Scientist: The target is NrdR, a transcriptional repressor, here from Archaea, and the binder is a 73-residue minibinder.

The target sequence, possibly a single domain: MQCPYCDSQSSKVIDSRDTGGNVRRRRECSECERRFTTYETAEKLDIKIIKSDGTEEQFDENKIIEGVTRAAEKTSLTDSEIEEVVDEAKKSVRGEKEIRSKEIGEAVKKALKKRDEVAYMRFASVYDSFDDAESFLREAEQLQKN

The starting binder: GLSRARAARIARKYYELFKTEDANEVFLRLVRELVSYARSPEERRRAGQALEAVLAALIDNSEEDLERFLARI

Predicted starting complex, target first:
Amino acid sequence: MQCPYCDSQSSKVIDSRDTGGNVRRRRECSECERRFTTYETAEKLDIKIIKSDGTEEQFDENKIIEGVTRAAEKTSLTDSEIEEVVDEAKKSVRGEKEIRSKEIGEAVKKALKKRDEVAYMRFASVYDSFDDAESFLREAEQLQKN
Amino acid sequence: GLSRARAARIARKYYELFKTEDANEVFLRLVRELVSYARSPEERRRAGQALEAVLAALIDNSEEDLERFLARI
Repeated sequence: MQCPYCDSQSSKVIDSRDTGGNVRRRRECSECERRFTTYETAEKLDIKIIKSDGTEEQFDENKIIEGVTRAAEKTSLTDSEIEEVVDEAKKSVRGEKEIRSKEIGEAVKKALKKRDEVAYMRFASVYDSFDDAESFLREAEQLQKN
Repeated sequence: GLSRARAARIARKYYELFKTEDANEVFLRLVRELVSYARSPEERRRAGQALEAVLAALIDNSEEDLERFLARI
């Protein structure tokens, strides 16, 4: 946590208080010894997901984590890279109130393709629903030429 | 040629290989084998369907899903 008075990244918590869903912390900078207050709150993206059958559900990043983790199984993706994929997908939809399930899937696919093409293809096989199998084959052939 | 039976046989073979071998190497070989038999536009479509079936079934490690998907090629 960067001190607001100097460039130090080192501080210690000297007091913590639960304030109705947030945590207020009193901190003291290890360099300049000035004190400051920080607030911690859990991030929750309040986004409605419209599925392809028209049904609605609340955005749940844990479902994304599960899908990416399964797609990454036995690939070279590390846990840190999986976390990066999920974070990129969340950033791409942050601020929306309502999105289609396909938009989440596209965000995840973009983040995966940059990192591991097999994980990308595994994930895509569920989200693209087989509507053009020859195009899927052509995509796989293109990946092999690299 | 890539008949329905051959596509299904290849798909089942590689589904098992994905469980025990490096995913990138198995993926390369799966695509090459399917394409090596796919001569016509219909056979190339079938190759794509078989590839999709394997990759989708691996998401949940579900042999039941694999067979369900293969029944459609």

Where do they meet?

Colleague: At a mostly helical site. Binder helices 2 and 3 cover the target's hydrophobic Val118, Met121, Phe136, Leu137 and Ala140, with its charged Arg70, Lys74 and Glu141 nearby. The structures and all effects on binding are computed, so they are plausible estimates rather than measurements. Each trial is compared with the template, the best design so far.

Scientist: What does F18E/L51G do?

Colleague: Predicted binding is weaker. In binder helix 1, Phe18 grazes the target's Lys74 and Arg122, while Leu51 in helix 3 rests on target Phe136. The variant cannot be placed reliably. Glycine removes a hydrophobic side chain and may loosen the helix, but either mutation could be responsible.

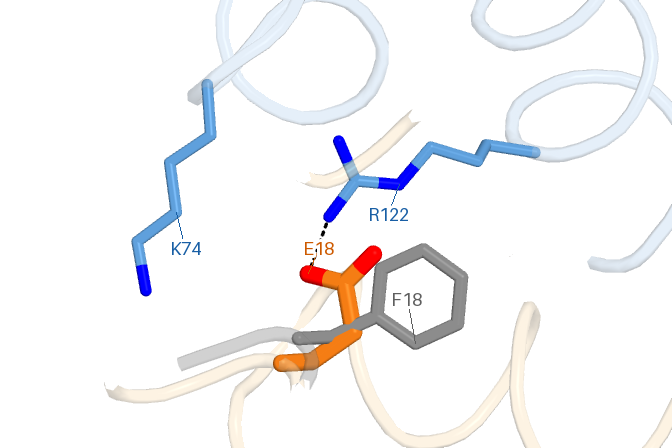
F18E near target Lys74 and Arg122, with the old side chain gray, the new one orange and target residues blue. Dashes in these pictures mark polar contacts in a single prediction; a bond that most other predictions lack is treated as absent in the text.

Scientist: And L51F?

Colleague: Predicted affinity decreases sharply, and no dependable bound arrangement emerges. A rigid ring may fit poorly where the binder's leucine meets target Phe136.

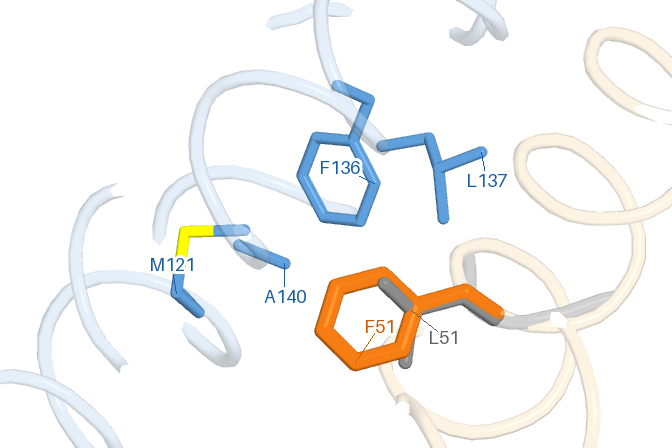
L51F laid onto the earlier design's pose, with target Met121, Phe136, Leu137 and Ala140.

Scientist: What about E52M, next door in helix 3?

Colleague: The modelled interaction gets stronger. The binder's glutamate contacts only target Phe136, whereas methionine also reaches Asp128, Phe130 and Ala133. Binder Gln49 and Arg72 pick up target Phe130 too. A flexible, uncharged chain probably suits this aromatic patch better than a carboxylate close to an aspartate. E52M enters the template.

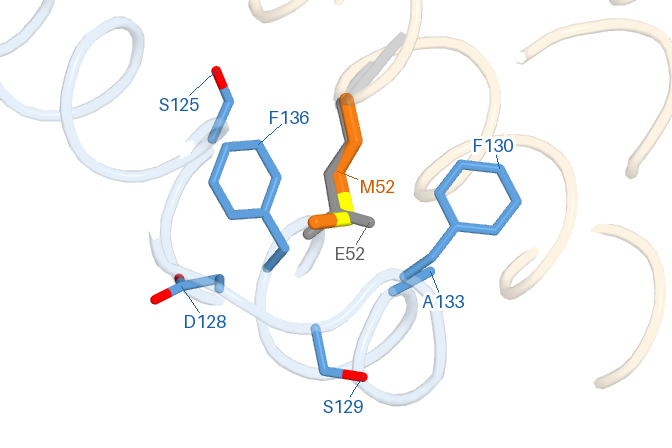
E52M among target Asp128, Phe130, Ala133 and Phe136.

Scientist: How does A47R/M52S fare, in the same helix?

Colleague: It gives a large predicted loss, and the binder's placement becomes uncertain. Serine is probably too short to cover methionine's patch, and arginine may crowd the spot where binder Ala47 meets target Leu137. The trial cannot separate these effects.

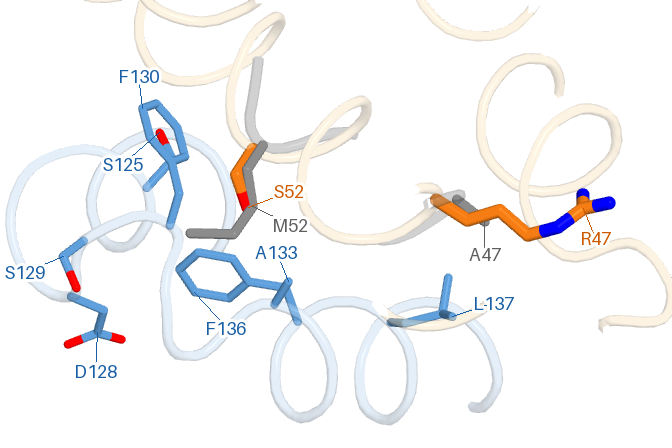
M52S and A47R with target Asp128, Phe130, Ala133, Phe136 and Leu137.

Scientist: What happens with V31W/R32H in helix 2?

Colleague: Predicted affinity decreases. Binder Val31 lies against target Ala140 and Gln144. Tryptophan keeps both, adds target Leu137 and Glu141, and hydrogen-bonds to the Leu137 backbone. However, binder Leu28 loses its backbone hydrogen bond to Gln144, binder Val35 loses Glu141, and the new histidine lacks arginine's faint contact with Gln144. The bulky ring may make its contacts at its neighbours' expense, though it is not tested alone.

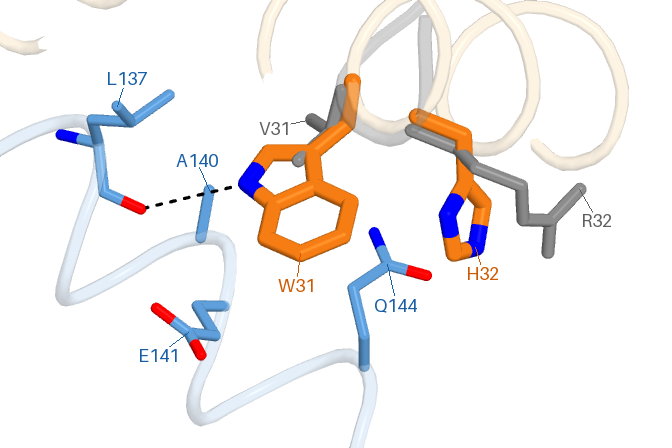
V31W and R32H beside target Leu137, Ala140, Glu141 and Gln144.

Scientist: And F27R/R72K, in helices 2 and 4?

Colleague: That pair is predicted to diminish binding. Binder Phe27 sits against target Val118, Met121 and Ala140. Arginine keeps the first two and forms a salt bridge with target Glu117, but neither it nor binder Val31 now reaches Ala140. Binder Lys72 still meets target Phe130. My inference is that the salt bridge does not repay the lost hydrophobic cover.

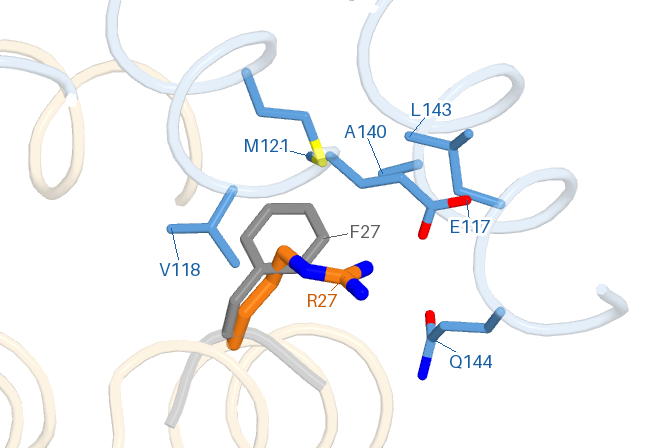
F27R with target Glu117, Val118, Met121 and Ala140.

Scientist: What does A23Y do, early in helix 2?

Colleague: The modelled interaction gets weaker. Binder Ala23 nestles against target Lys74 and Thr75, with a hydrogen bond between its backbone and that of Lys74. Tyrosine contacts target Lys74 and Arg122 but loses that bond and Thr75, although binder Arg44 gains contact with target Glu134. A small side chain probably lets the two backbones approach.

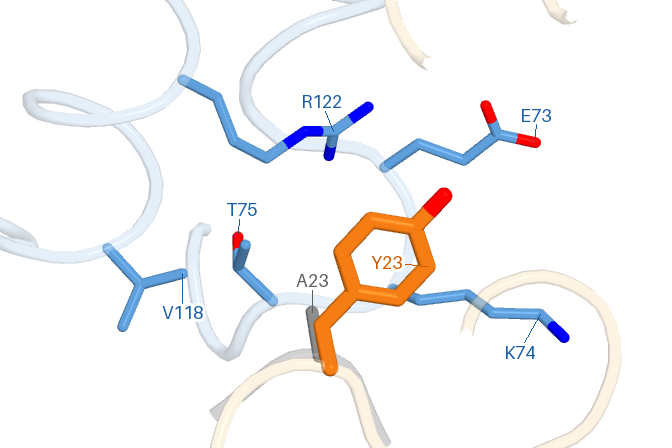
A23Y near target Lys74, Thr75 and Arg122.

Scientist: What about L51F now that the template carries Met52?

Colleague: Predicted binding is again weaker. This time the variant can be placed, and the ring touches target Met121 and Ala140 as well as Phe136. Meanwhile, binder Arg44 and Ala47 both lose their packing against target Leu137. The extra bulk may nudge that part of helix 3 away.

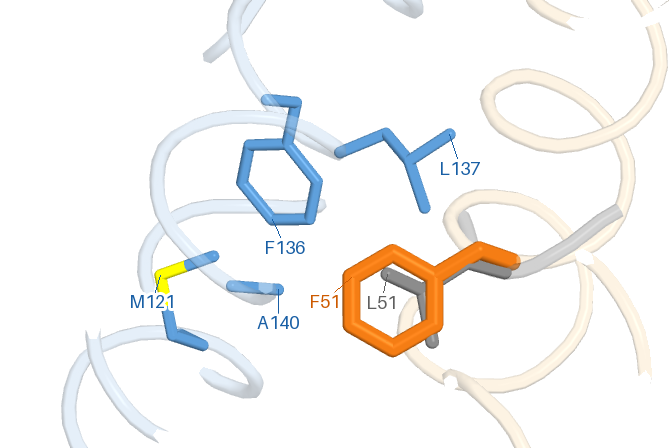
L51F among target Met121, Phe136, Leu137 and Ala140.

Scientist: How about V35I in helix 2?

Colleague: Predicted affinity is essentially unchanged, so valine stays. Both side chains contact target Leu137 and Glu141, and the extra carbon finds no new partner.

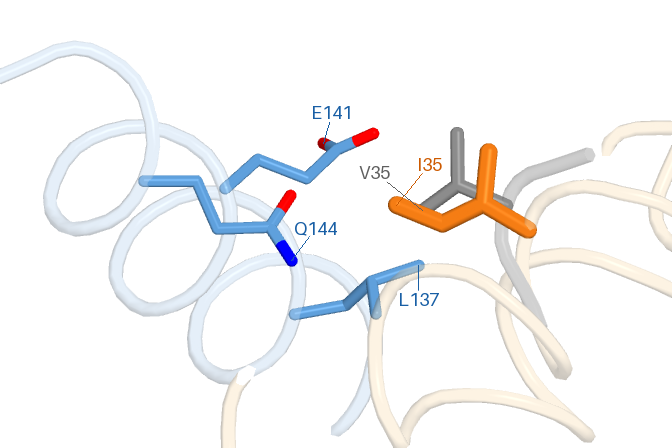
V35I beside target Leu137 and Glu141.

Scientist: And L28I, in that same helix?

Colleague: Predicted binding holds about level. Isoleucine still leans on target Gln144, although the backbone hydrogen bond to it disappears, and binder Arg44 gains contact with target Glu134. Either isomer seems acceptable, and the template keeps leucine.

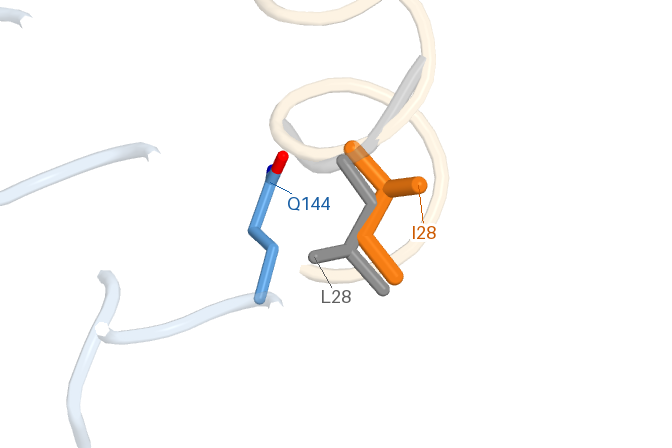
L28I next to target Gln144.

Scientist: What comes of E63R/F69R in helix 4?

Colleague: A predicted gain, and both mutations are carried forward. The contacts do not explain it: binder position 63 has no stable target partner with either residue, and position 69 only skims target Phe130 before and after. Added positive charge might complement the site's acidic residues, but that is conjecture, and neither mutation can be credited alone.

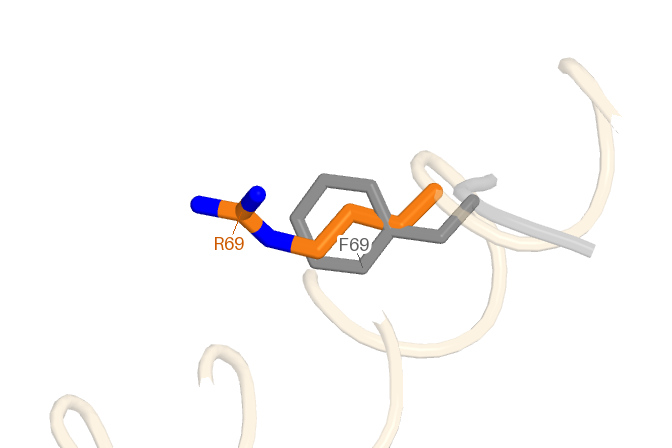
F69R, with no target residue close enough to be drawn.

Scientist: What does R72A do, further along helix 4?

Colleague: It makes little difference to predicted affinity. Binder Arg72 lies against target Phe130, which alanine hardly reaches, so that contact appears dispensable here. The template retains arginine.

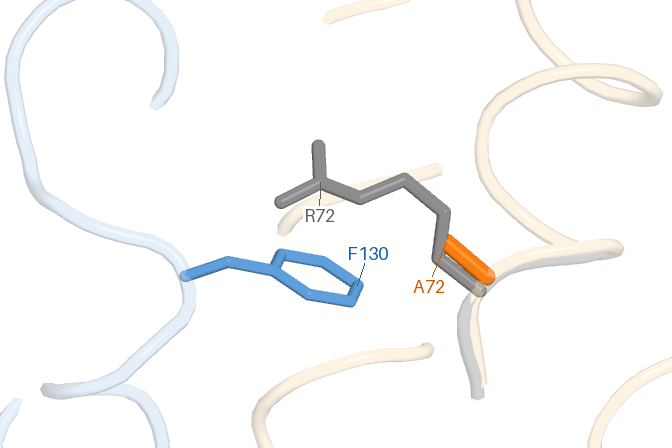
R72A near target Phe130.

Scientist: And I59V/I73V, in helix 3 and at the binder's tail?

Colleague: The modelled interaction stays about as strong. Binder Ile59 contacts target Arg70, Ala71, Arg122 and Val126, with a backbone hydrogen bond to Arg70. Valine keeps only Arg122 and Val126, which suggests those suffice. Binder position 73 brushes target Phe130 either way. Neither mutation is kept.

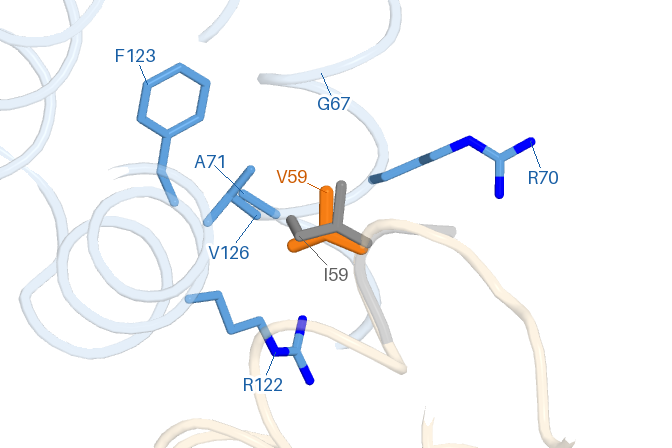
I59V with target Arg70, Ala71, Arg122 and Val126.

Scientist: What about I73V alone?

Colleague: Predicted binding is much the same, and the template stands. Both side chains make only glancing contact with target Phe130. This also argues against the previous pair hiding a gain that cancels a loss.

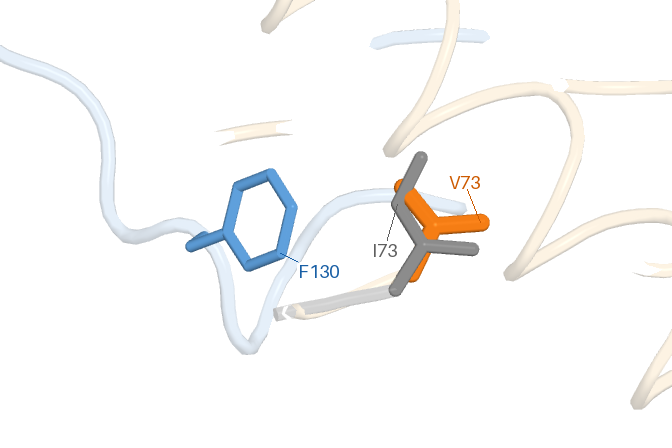
I73V near target Phe130.

Scientist: How does R44L/R72M fare, in helices 3 and 4?

Colleague: Predicted binding is far weaker. Leucine preserves binder Arg44's contact with target Leu137 but cannot form its salt bridge to target Glu141. Binder Met72 has no lasting hold on target Phe130, while binder Phe27 gains target Leu143. Since alanine is tolerated at binder position 72, the missing salt bridge is the likelier cause, though R44L is not isolated.

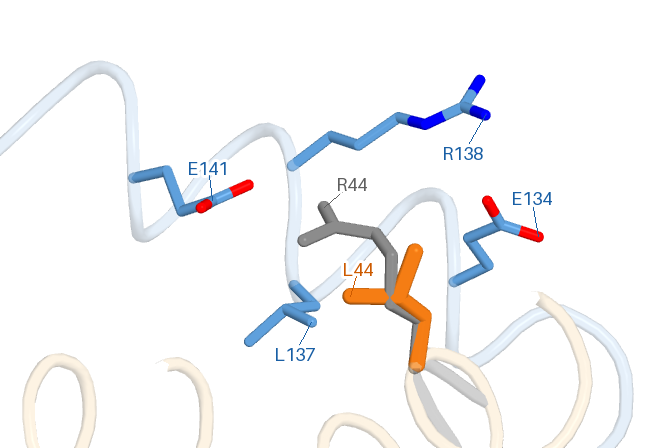
R44L with target Glu134, Leu137, Arg138 and Glu141.

Scientist: And F27Y/G48I, in helices 2 and 3?

Colleague: Predicted affinity decreases greatly, leaving no trustworthy picture of the complex. Binder Gly48 sits just within reach of target Ala133, Phe136 and Leu137, where isoleucine may have no room. Tyrosine also brings a polar hydroxyl to the position facing target Val118, Met121 and Ala140. Either or both could be at fault.

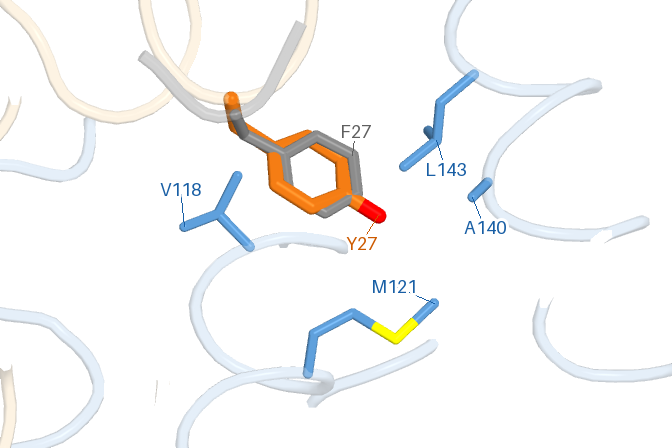
F27Y among target Val118, Met121, Ala140 and Leu143.

Scientist: What does N24R do in helix 2?

Colleague: It is predicted to boost binding and joins the template. Arginine contacts target Val118, just as asparagine does. The additions lie elsewhere: binder Phe27 reaches target Leu143, and binder Val31 reaches target Glu141. Helix 2 may settle more snugly, and the positive charge may suit nearby target Asp116 and Glu117, although no salt bridge appears.

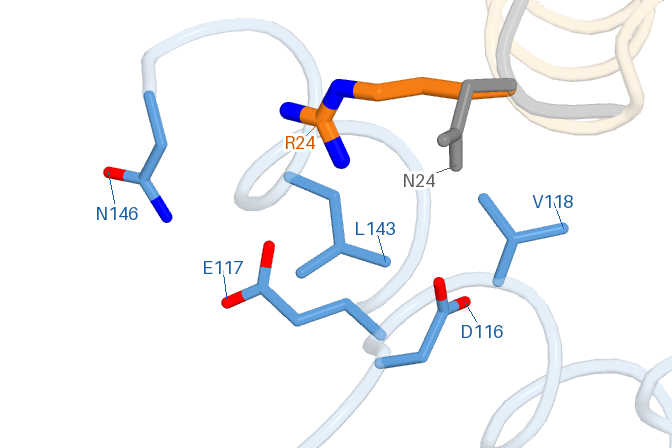
N24R near target Asp116, Glu117, Val118 and Leu143.

Scientist: Which design is best overall?

Colleague: The one carrying N24R/E52M/E63R/F69R. Its predicted binding is far stronger than the starting binder's, and its interface is modelled with confidence.

Its sequence: GLSRARAARIARKYYELFKTEDAREVFLRLVRELVSYARSPEERRRAGQALMAVLAALIDNSREDLERRLARI

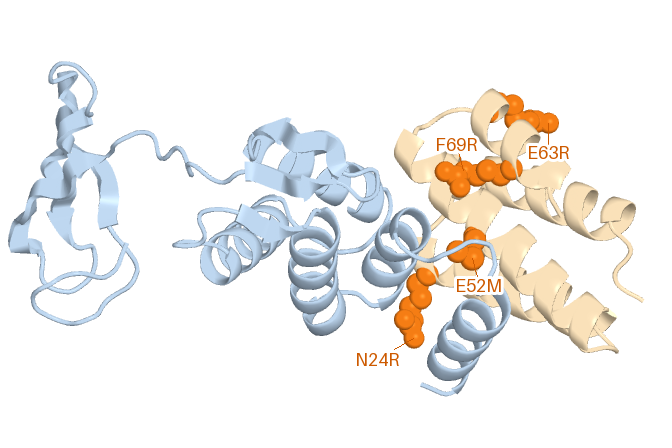
The whole final complex, with the target pale blue, the binder pale orange and side chains that differ from the start as orange spheres.

Scientist: So what does this target want from a binder?

Colleague: The predictions favor a closely fitted hydrophobic face on helices 2 and 3. That means binder Phe27 against target Val118, Met121, Ala140 and Leu143, leucines at binder positions 51 and 55 against target Phe136, and a flexible Met52 spanning target Phe130 and Phe136. Modest aliphatic side chains serve at binder positions 28, 31, 35 and 59, with conservative swaps tolerated at 28, 35 and 59.

Around that face, they favor a small binder residue at 23, allowing the backbone bond to target Lys74, and arginines at binder positions 24 and 44, the latter paired with target Glu141. Arginines at binder positions 63 and 69 are favored as a pair, for unclear reasons.

They disfavor aromatic rings at binder positions 23 and 51. Judging only from paired mutations, they also discourage bulk at 31, 47 and 48, polar groups at 27, and very short side chains at 51 and 52. A larger residue that touches more of the target can still bring a predicted loss, so what its neighbours give up deserves equal attention.